# Stepwise mutation of a minibinder against a DUF7296 protein

Target, a DUF7296 domain-containing protein from Bacillales: MSLKYYTAHQNNSGGYFIQNNDVRETVIIQANNVEDALKKLEMITEDYSEYCPCCGERWSEYWDDEDGTEQPMIYGENVYETSPTMFRESAIIYHADGRKEIVVHESKGDI

Starting design, a 78-residue minibinder: SVKSIILKLKHLIHQLSQRKHPGHQEELIFEIRILILMWLEIMKNIHHEDYDPEELKKEKEAVIEGIELIEKVEKANQ

Here is the predicted structure of the unmutated complex.
Amino acid sequence: MSLKYYTAHQNNSGGYFIQNNDVRETVIIQANNVEDALKKLEMITEDYSEYCPCCGERWSEYWDDEDGTEQPMIYGENVYETSPTMFRESAIIYHADGRKEIVVHESKGDI
Amino acid sequence: SVKSIILKLKHLIHQLSQRKHPGHQEELIFEIRILILMWLEIMKNIHHEDYDPEELKKEKEAVIEGIELIEKVEKANQ
Repeated sequence: MSLKYYTAHQNNSGGYFIQNNDVRETVIIQANNVEDALKKLEMITEDYSEYCPCCGERWSEYWDDEDGTEQPMIYGENVYETSPTMFRESAIIYHADGRKEIVVHESKGDI
Repeated sequence: SVKSIILKLKHLIHQLSQRKHPGHQEELIFEIRILILMWLEIMKNIHHEDYDPEELKKEKEAVIEGIELIEKVEKANQ
């Protein structure tokens, strides 16, 4: 069986990230292969696509690992345990069973 | 971890290669430099015999790519 997690990242087109209940800085997709993950990513991001003359597309095909991982990861680290330097503010996981799971790193910038 | 630093570095290099606005480029350049400094600090403390030479070569190539891209972008913004 080949269900794996595929991790994609949003470009900060226009100097910001779109973060809501559909997309976050990082989008992780459980799928049978990277090609299926791309189809899902395209559907998820269809309403959040943006061309920026300075930056290009908000969503491009770039995966942390095109072979996928056994668990949700960001830059090769477990999404639930990543450090603030490696993990921006949040990620969203689209599980194969249809569940959406938002992971927020609680590191505060208020000092 | 070294692997996470290099994976993020490669991603930010990819993003920088697509950016055209100097302000957005400057933010990415700052982050790339921080990742390179973190990598250098780790390499200063590593036991050479325990490190895979092929992985070290790939990591050096990624760091060099980042430095060269930064220089190219900064020259273009003069």

The site consisted mostly of target loops. The binder's first helix lay across target Y75 and Y62, presenting S4, L7, K8, H11 and H14, while Q15 hydrogen-bonded to target N11. The binder's following loop, R19 to H21, met target N12, C54 and C55.

All structures and binding effects here were predicted, and none is an experimental finding. Each variant was made from the best design so far, called the template. Residues belong to the binder unless marked as the target's.

## S17K and R19H

One would expect the S17K/R19H variant to bind more tightly than the starting design. In the loop, R19 had hydrogen-bonded to target N12 and rested against target C55. H19 kept the cysteine contact but bonded to and packed against target N11, which lost its bond from Q15. Position 17, in helix 1, made no lasting contact either way. The shorter histidine reaching a new partner was thus the likelier cause, though it was not tested alone. Both mutations entered the template.

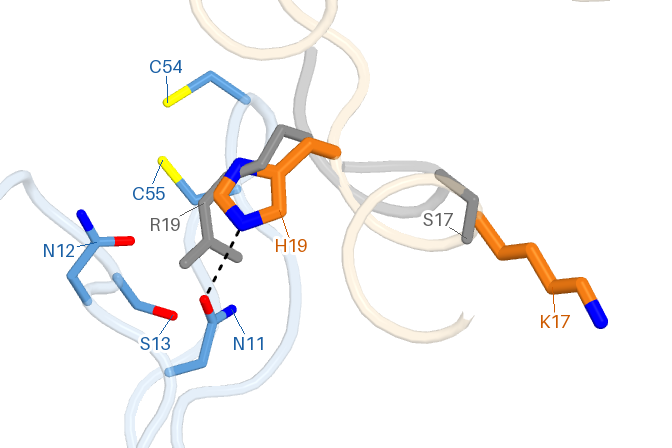
R19H and S17K near target N11, N12 and C55, with old side chains in gray, new ones in orange and target residues in blue. These views use one predicted model apiece and draw its polar contacts as dashes; the discussion ignores those that don't recur across predictions.

## L7F and K8R

The model suggested that L7F with K8R left affinity lower than before. Both original helix 1 residues leaned on target Y75. F7 extended to target D64 and G76 as well, but R8 only grazed target Y75 and T85, and H19 lost its bond to target N11. Those losses may have outweighed the ring's wider reach. Neither mutation was kept.

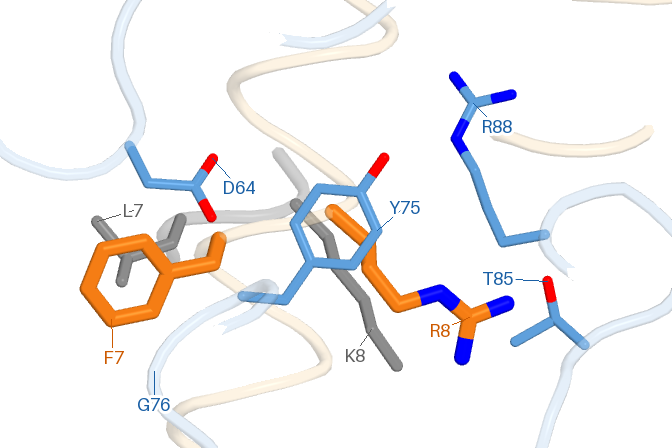
L7F and K8R beside target D64, Y75, G76 and T85.

## S4R

S4R amounted to a large downgrade in predicted binding. Near the start of helix 1, S4 had hydrogen-bonded to the backbone of target Y75 and to target E77. The arginine variant could not be placed reliably, so its contacts were unknown. A long side chain probably could not replace a small hydroxyl working at such close range. S4 stayed.

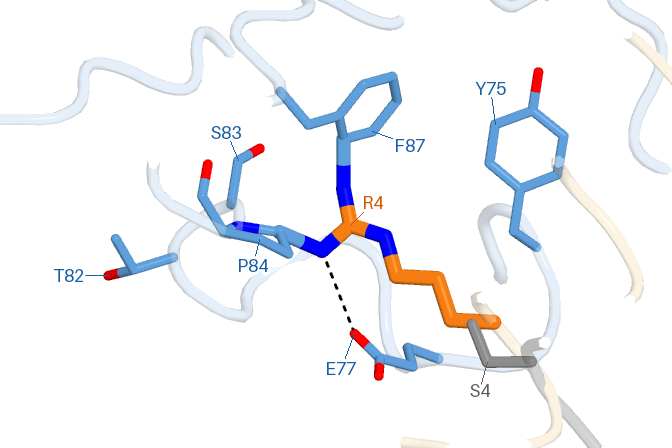
S4R with target Y75, E77 and nearby residues.

## Q18F and K20Y

With the template as the baseline, Q18F plus K20Y lowered computed affinity. At the end of helix 1, Q18 had hydrogen-bonded to target S60, whereas F18, lacking a polar group, merely brushed target C55 and G56. In the loop, Y20 preserved the backbone bond to target C54 but not the lysine's packing. H19 and H21 also lost their bonds to target N11 and C54, respectively, suggesting a disturbed loop. The pair was dropped.

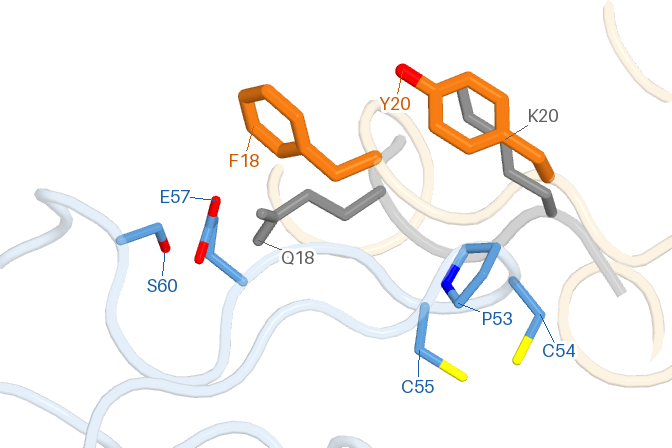
Q18F and K20Y near target C54, C55 and S60.

## K8F

Placed in the template, K8F seemed unfavorable to modelled binding. Phenylalanine retained the lysine's packing against target Y75 and added target M86, so the contacts did not explain the decline. The template kept K8.

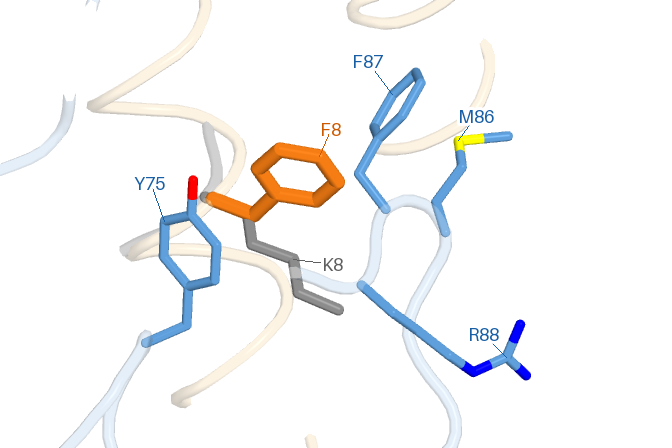
K8F beside target Y75 and M86.

## E31D

When E31D was applied, binding was predicted to weaken. This helix 2 mutation shortened the side chain while preserving its charge. Neither residue engaged the target consistently, leaving no direct explanation, and E31 was retained.

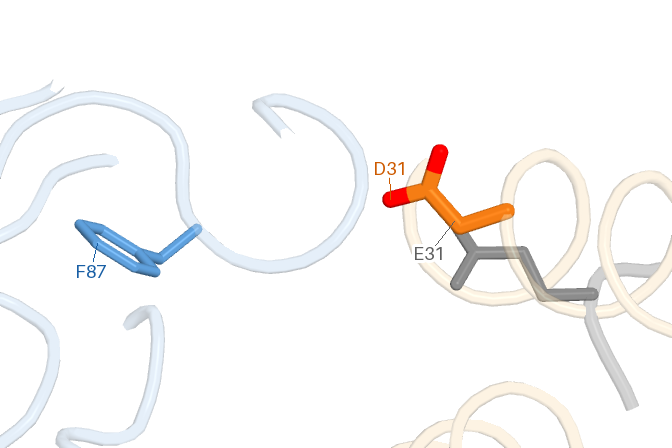
E31D shown with target F87.

## S4N and H14N

The S4N/H14N variant was expected to bind far more weakly than the template. In helix 1, S4 had bonded to target Y75 and E77, while H14 had bonded to target S60 and lain against target Y62. The variant gave no trustworthy binding geometry. With two attachment points changed together, this result could not assign blame to either, and both mutations were discarded.

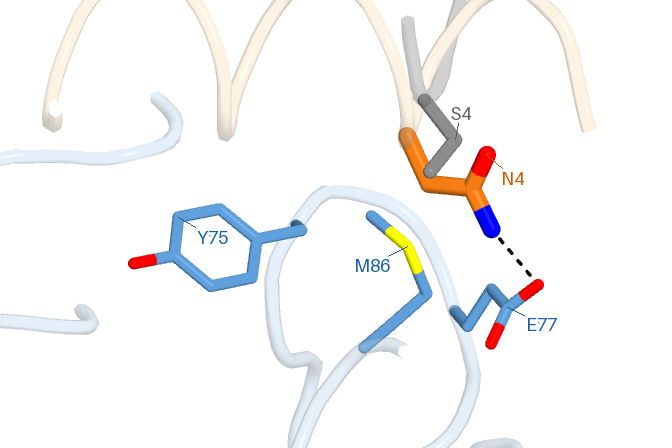
S4N near target Y75, E77 and M86.

## H19Q and H21Y

The model put affinity lower after H19Q and H21Y. H19 had engaged target N11 and C55, and H21 had shared a backbone hydrogen bond with target C54. Neither replacement held a stable contact. Any residue's backbone could in principle offer such a bond, so its loss hinted that the loop had shifted. Both histidines remained.

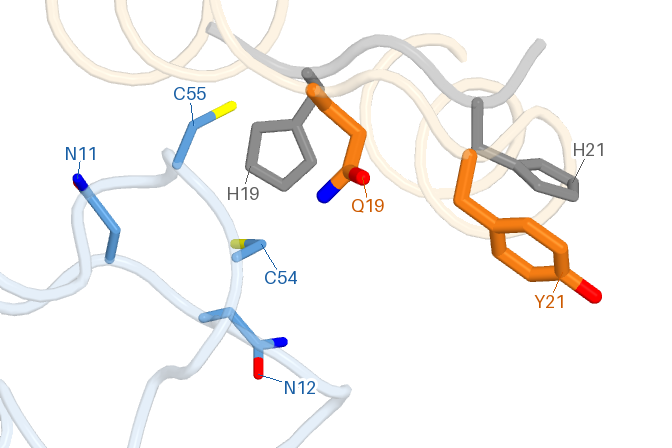
H19Q and H21Y near target N11, C54 and C55.

## H14N

H14N alone was a major downgrade to predicted binding, and was rejected. The variant had no dependable placement on the target. Histidine had combined a hydrogen bond to target S60 with packing against target Y62; asparagine, shorter and without a ring, plausibly could not do both. This mutation was enough to account for the S4N/H14N result, leaving the effect of S4N unresolved.

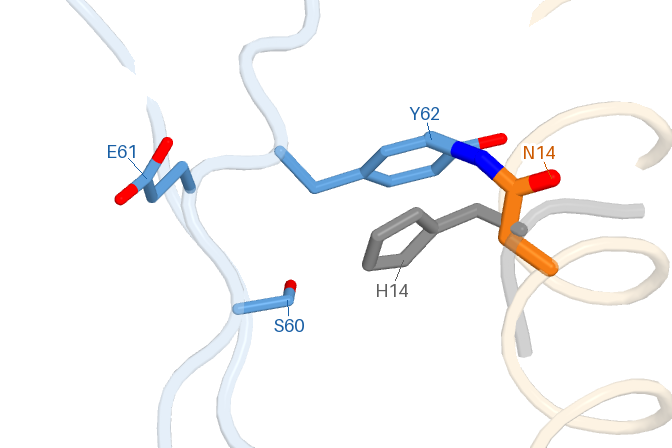
H14N beside target S60, E61 and Y62.

## L7Y and H19T

Relative to the template, L7Y with H19T reduced computed affinity. Y7 spread from target Y75 onto target D64 and G76, while S1 gained a bond to target E77 and K3 settled against target G76. However, T19 lost the bond to target N11 and only skimmed target C54 and C55. The loop may have lost more than the helix gained, or an aromatic ring may have suited position 7 poorly. Neither mutation was adopted.

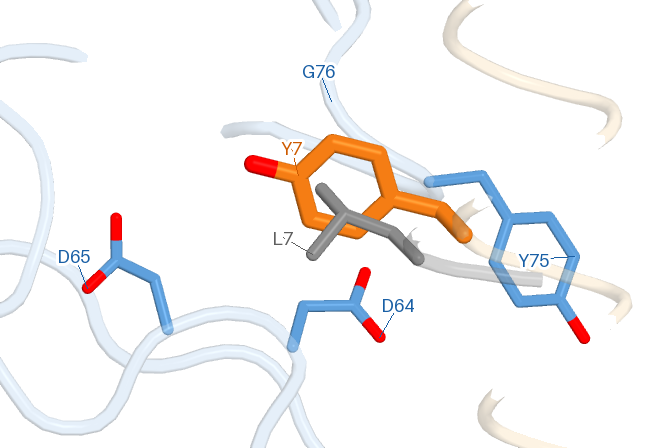
L7Y with target D64, Y75 and G76.

## K8M

In the template, K8M appeared favorable to predicted binding. Methionine packed against target Y75 as lysine had, and Q18 gained a bond to the backbone of target E57. Methionine is similarly slender and flexible but uncharged, so it may have covered the tyrosine without the cost of partly burying a charge or accommodating a rigid ring. K8M was carried forward.

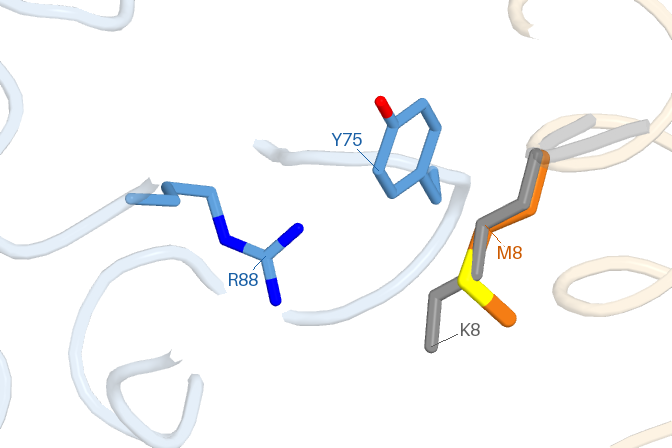
K8M beside target Y75 and R88.

## Q18N

With Q18N applied, the modelled hold on the target weakened sharply. Q18 had reached the backbone of target E57, but the variant's contacts could not be established with confidence. Asparagine carries the same amide on a chain one carbon shorter, which perhaps left a polar group stranded short of its partner. Q18 stayed.

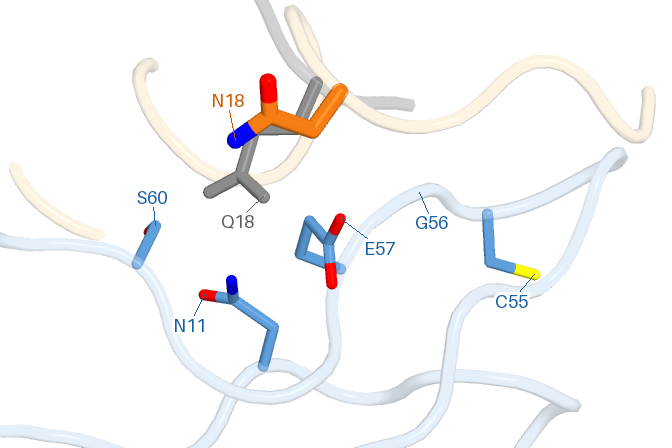
Q18N near target N11, E57 and S60.

## L7I

One would expect the L7I variant to bind more tightly than the template. Isoleucine kept leucine's contact with target Y75 and added target D64. A backbone hydrogen bond to target Y62 appeared at position 7 as one disappeared at H11. Because the two side chains are isomers, shape was the likely cause, with branching nearer the backbone seating the helix differently. L7I joined the template.

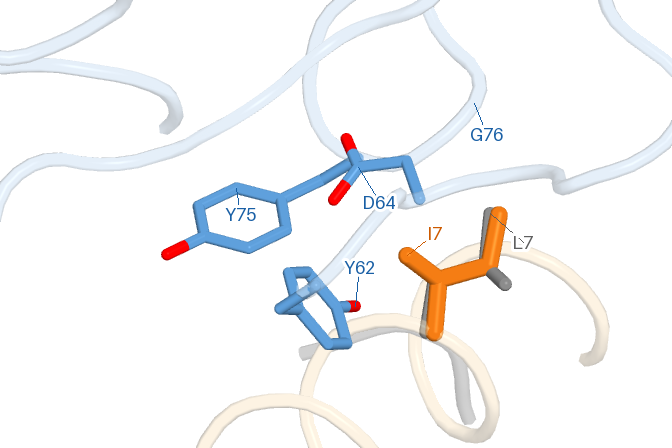
L7I among target Y62, D64 and Y75.

## M8L

The model suggested that M8L left affinity lower than before. Leucine still touched target Y75, and H11 regained its backbone bond to target Y62. Farther along, though, Q18 lost its bonds to target E57 and S60, and H21 lost its bond to target C54. A branched side chain here may have nudged the helix and displaced its far end. M8 was retained.

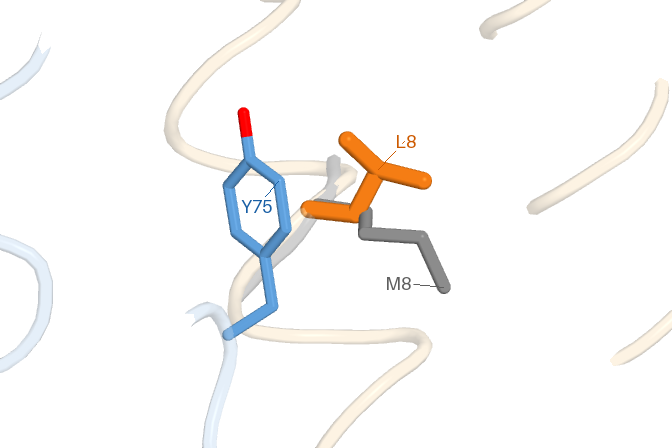
M8L beside target Y75.

## H11V

H11V represented a severe downgrade in computed binding. In the middle of helix 1, H11 had nestled among target H9, Y62 and Y75 and hydrogen-bonded to the last of these. No convincing bound arrangement emerged for the variant. Small, nonpolar valine cannot form that side-chain bond and probably could not span the three rings. H11 remained.

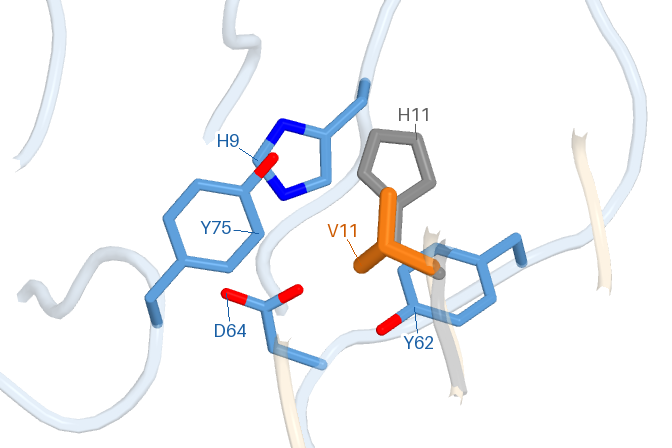
H11V, overlaid on the template's pose, with target H9, Y62 and Y75.

## K10S and Q18L

Against the template baseline, K10S with Q18L raised predicted affinity. Position 10, in helix 1, made only glancing contact with target Y62 before and after. L18 gave up glutamine's bonds to target E57 and S60 and instead packed against target N11. Medium-sized nonpolar packing may have been worth more than polar bonds that compete with water, although removing the charge of K10 could also have contributed. Both mutations were kept.

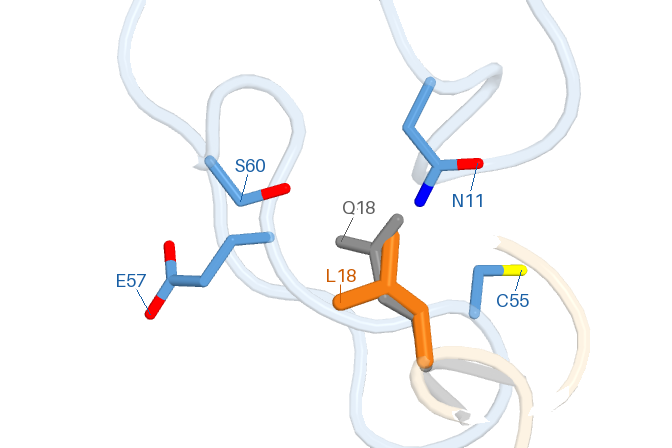
Q18L near target N11, C55, E57 and S60.

## The resulting design

The best design carried L7I, K8M, K10S, S17K, Q18L and R19H. Its interface was modelled with confidence, and it was predicted to bind far better than the starting design.

Final sequence: SVKSIIIMLSHLIHQLKLHKHPGHQEELIFEIRILILMWLEIMKNIHHEDYDPEELKKEKEAVIEGIELIEKVEKANQ

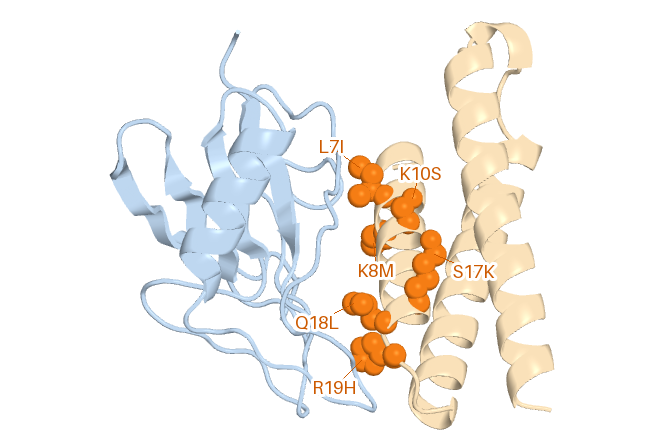
The whole final complex, with the target in pale blue, the binder in pale orange and side chains that differ from the start as orange spheres.

## What this target wants from a binder

The predictions favored a helix anchored by a small hydroxyl and two polar rings: S4 at the backbone of target Y75, H11 among target H9, Y62 and Y75, and H14 at target S60 and Y62. Around target Y75 they preferred nonpolar side chains of particular shapes, with isoleucine at 7 and unbranched methionine at 8. At the helix's far end, they favored leucine at 18 and histidine at 19 against target N11, though each arrived with a second mutation. The backbones of K20 and H21 completed the interface by bonding to target C54.

The mutations most clearly to avoid were S4R, H11V, H14N and Q18N, followed by K8F, M8L and E31D. Variants that put phenylalanine or tyrosine at 7, 18, 20 or 21 also had weaker predicted binding, but those were only tested as pairs. Overall, the predictions favored side chains that fitted closely while keeping both the helix and the loop engaged.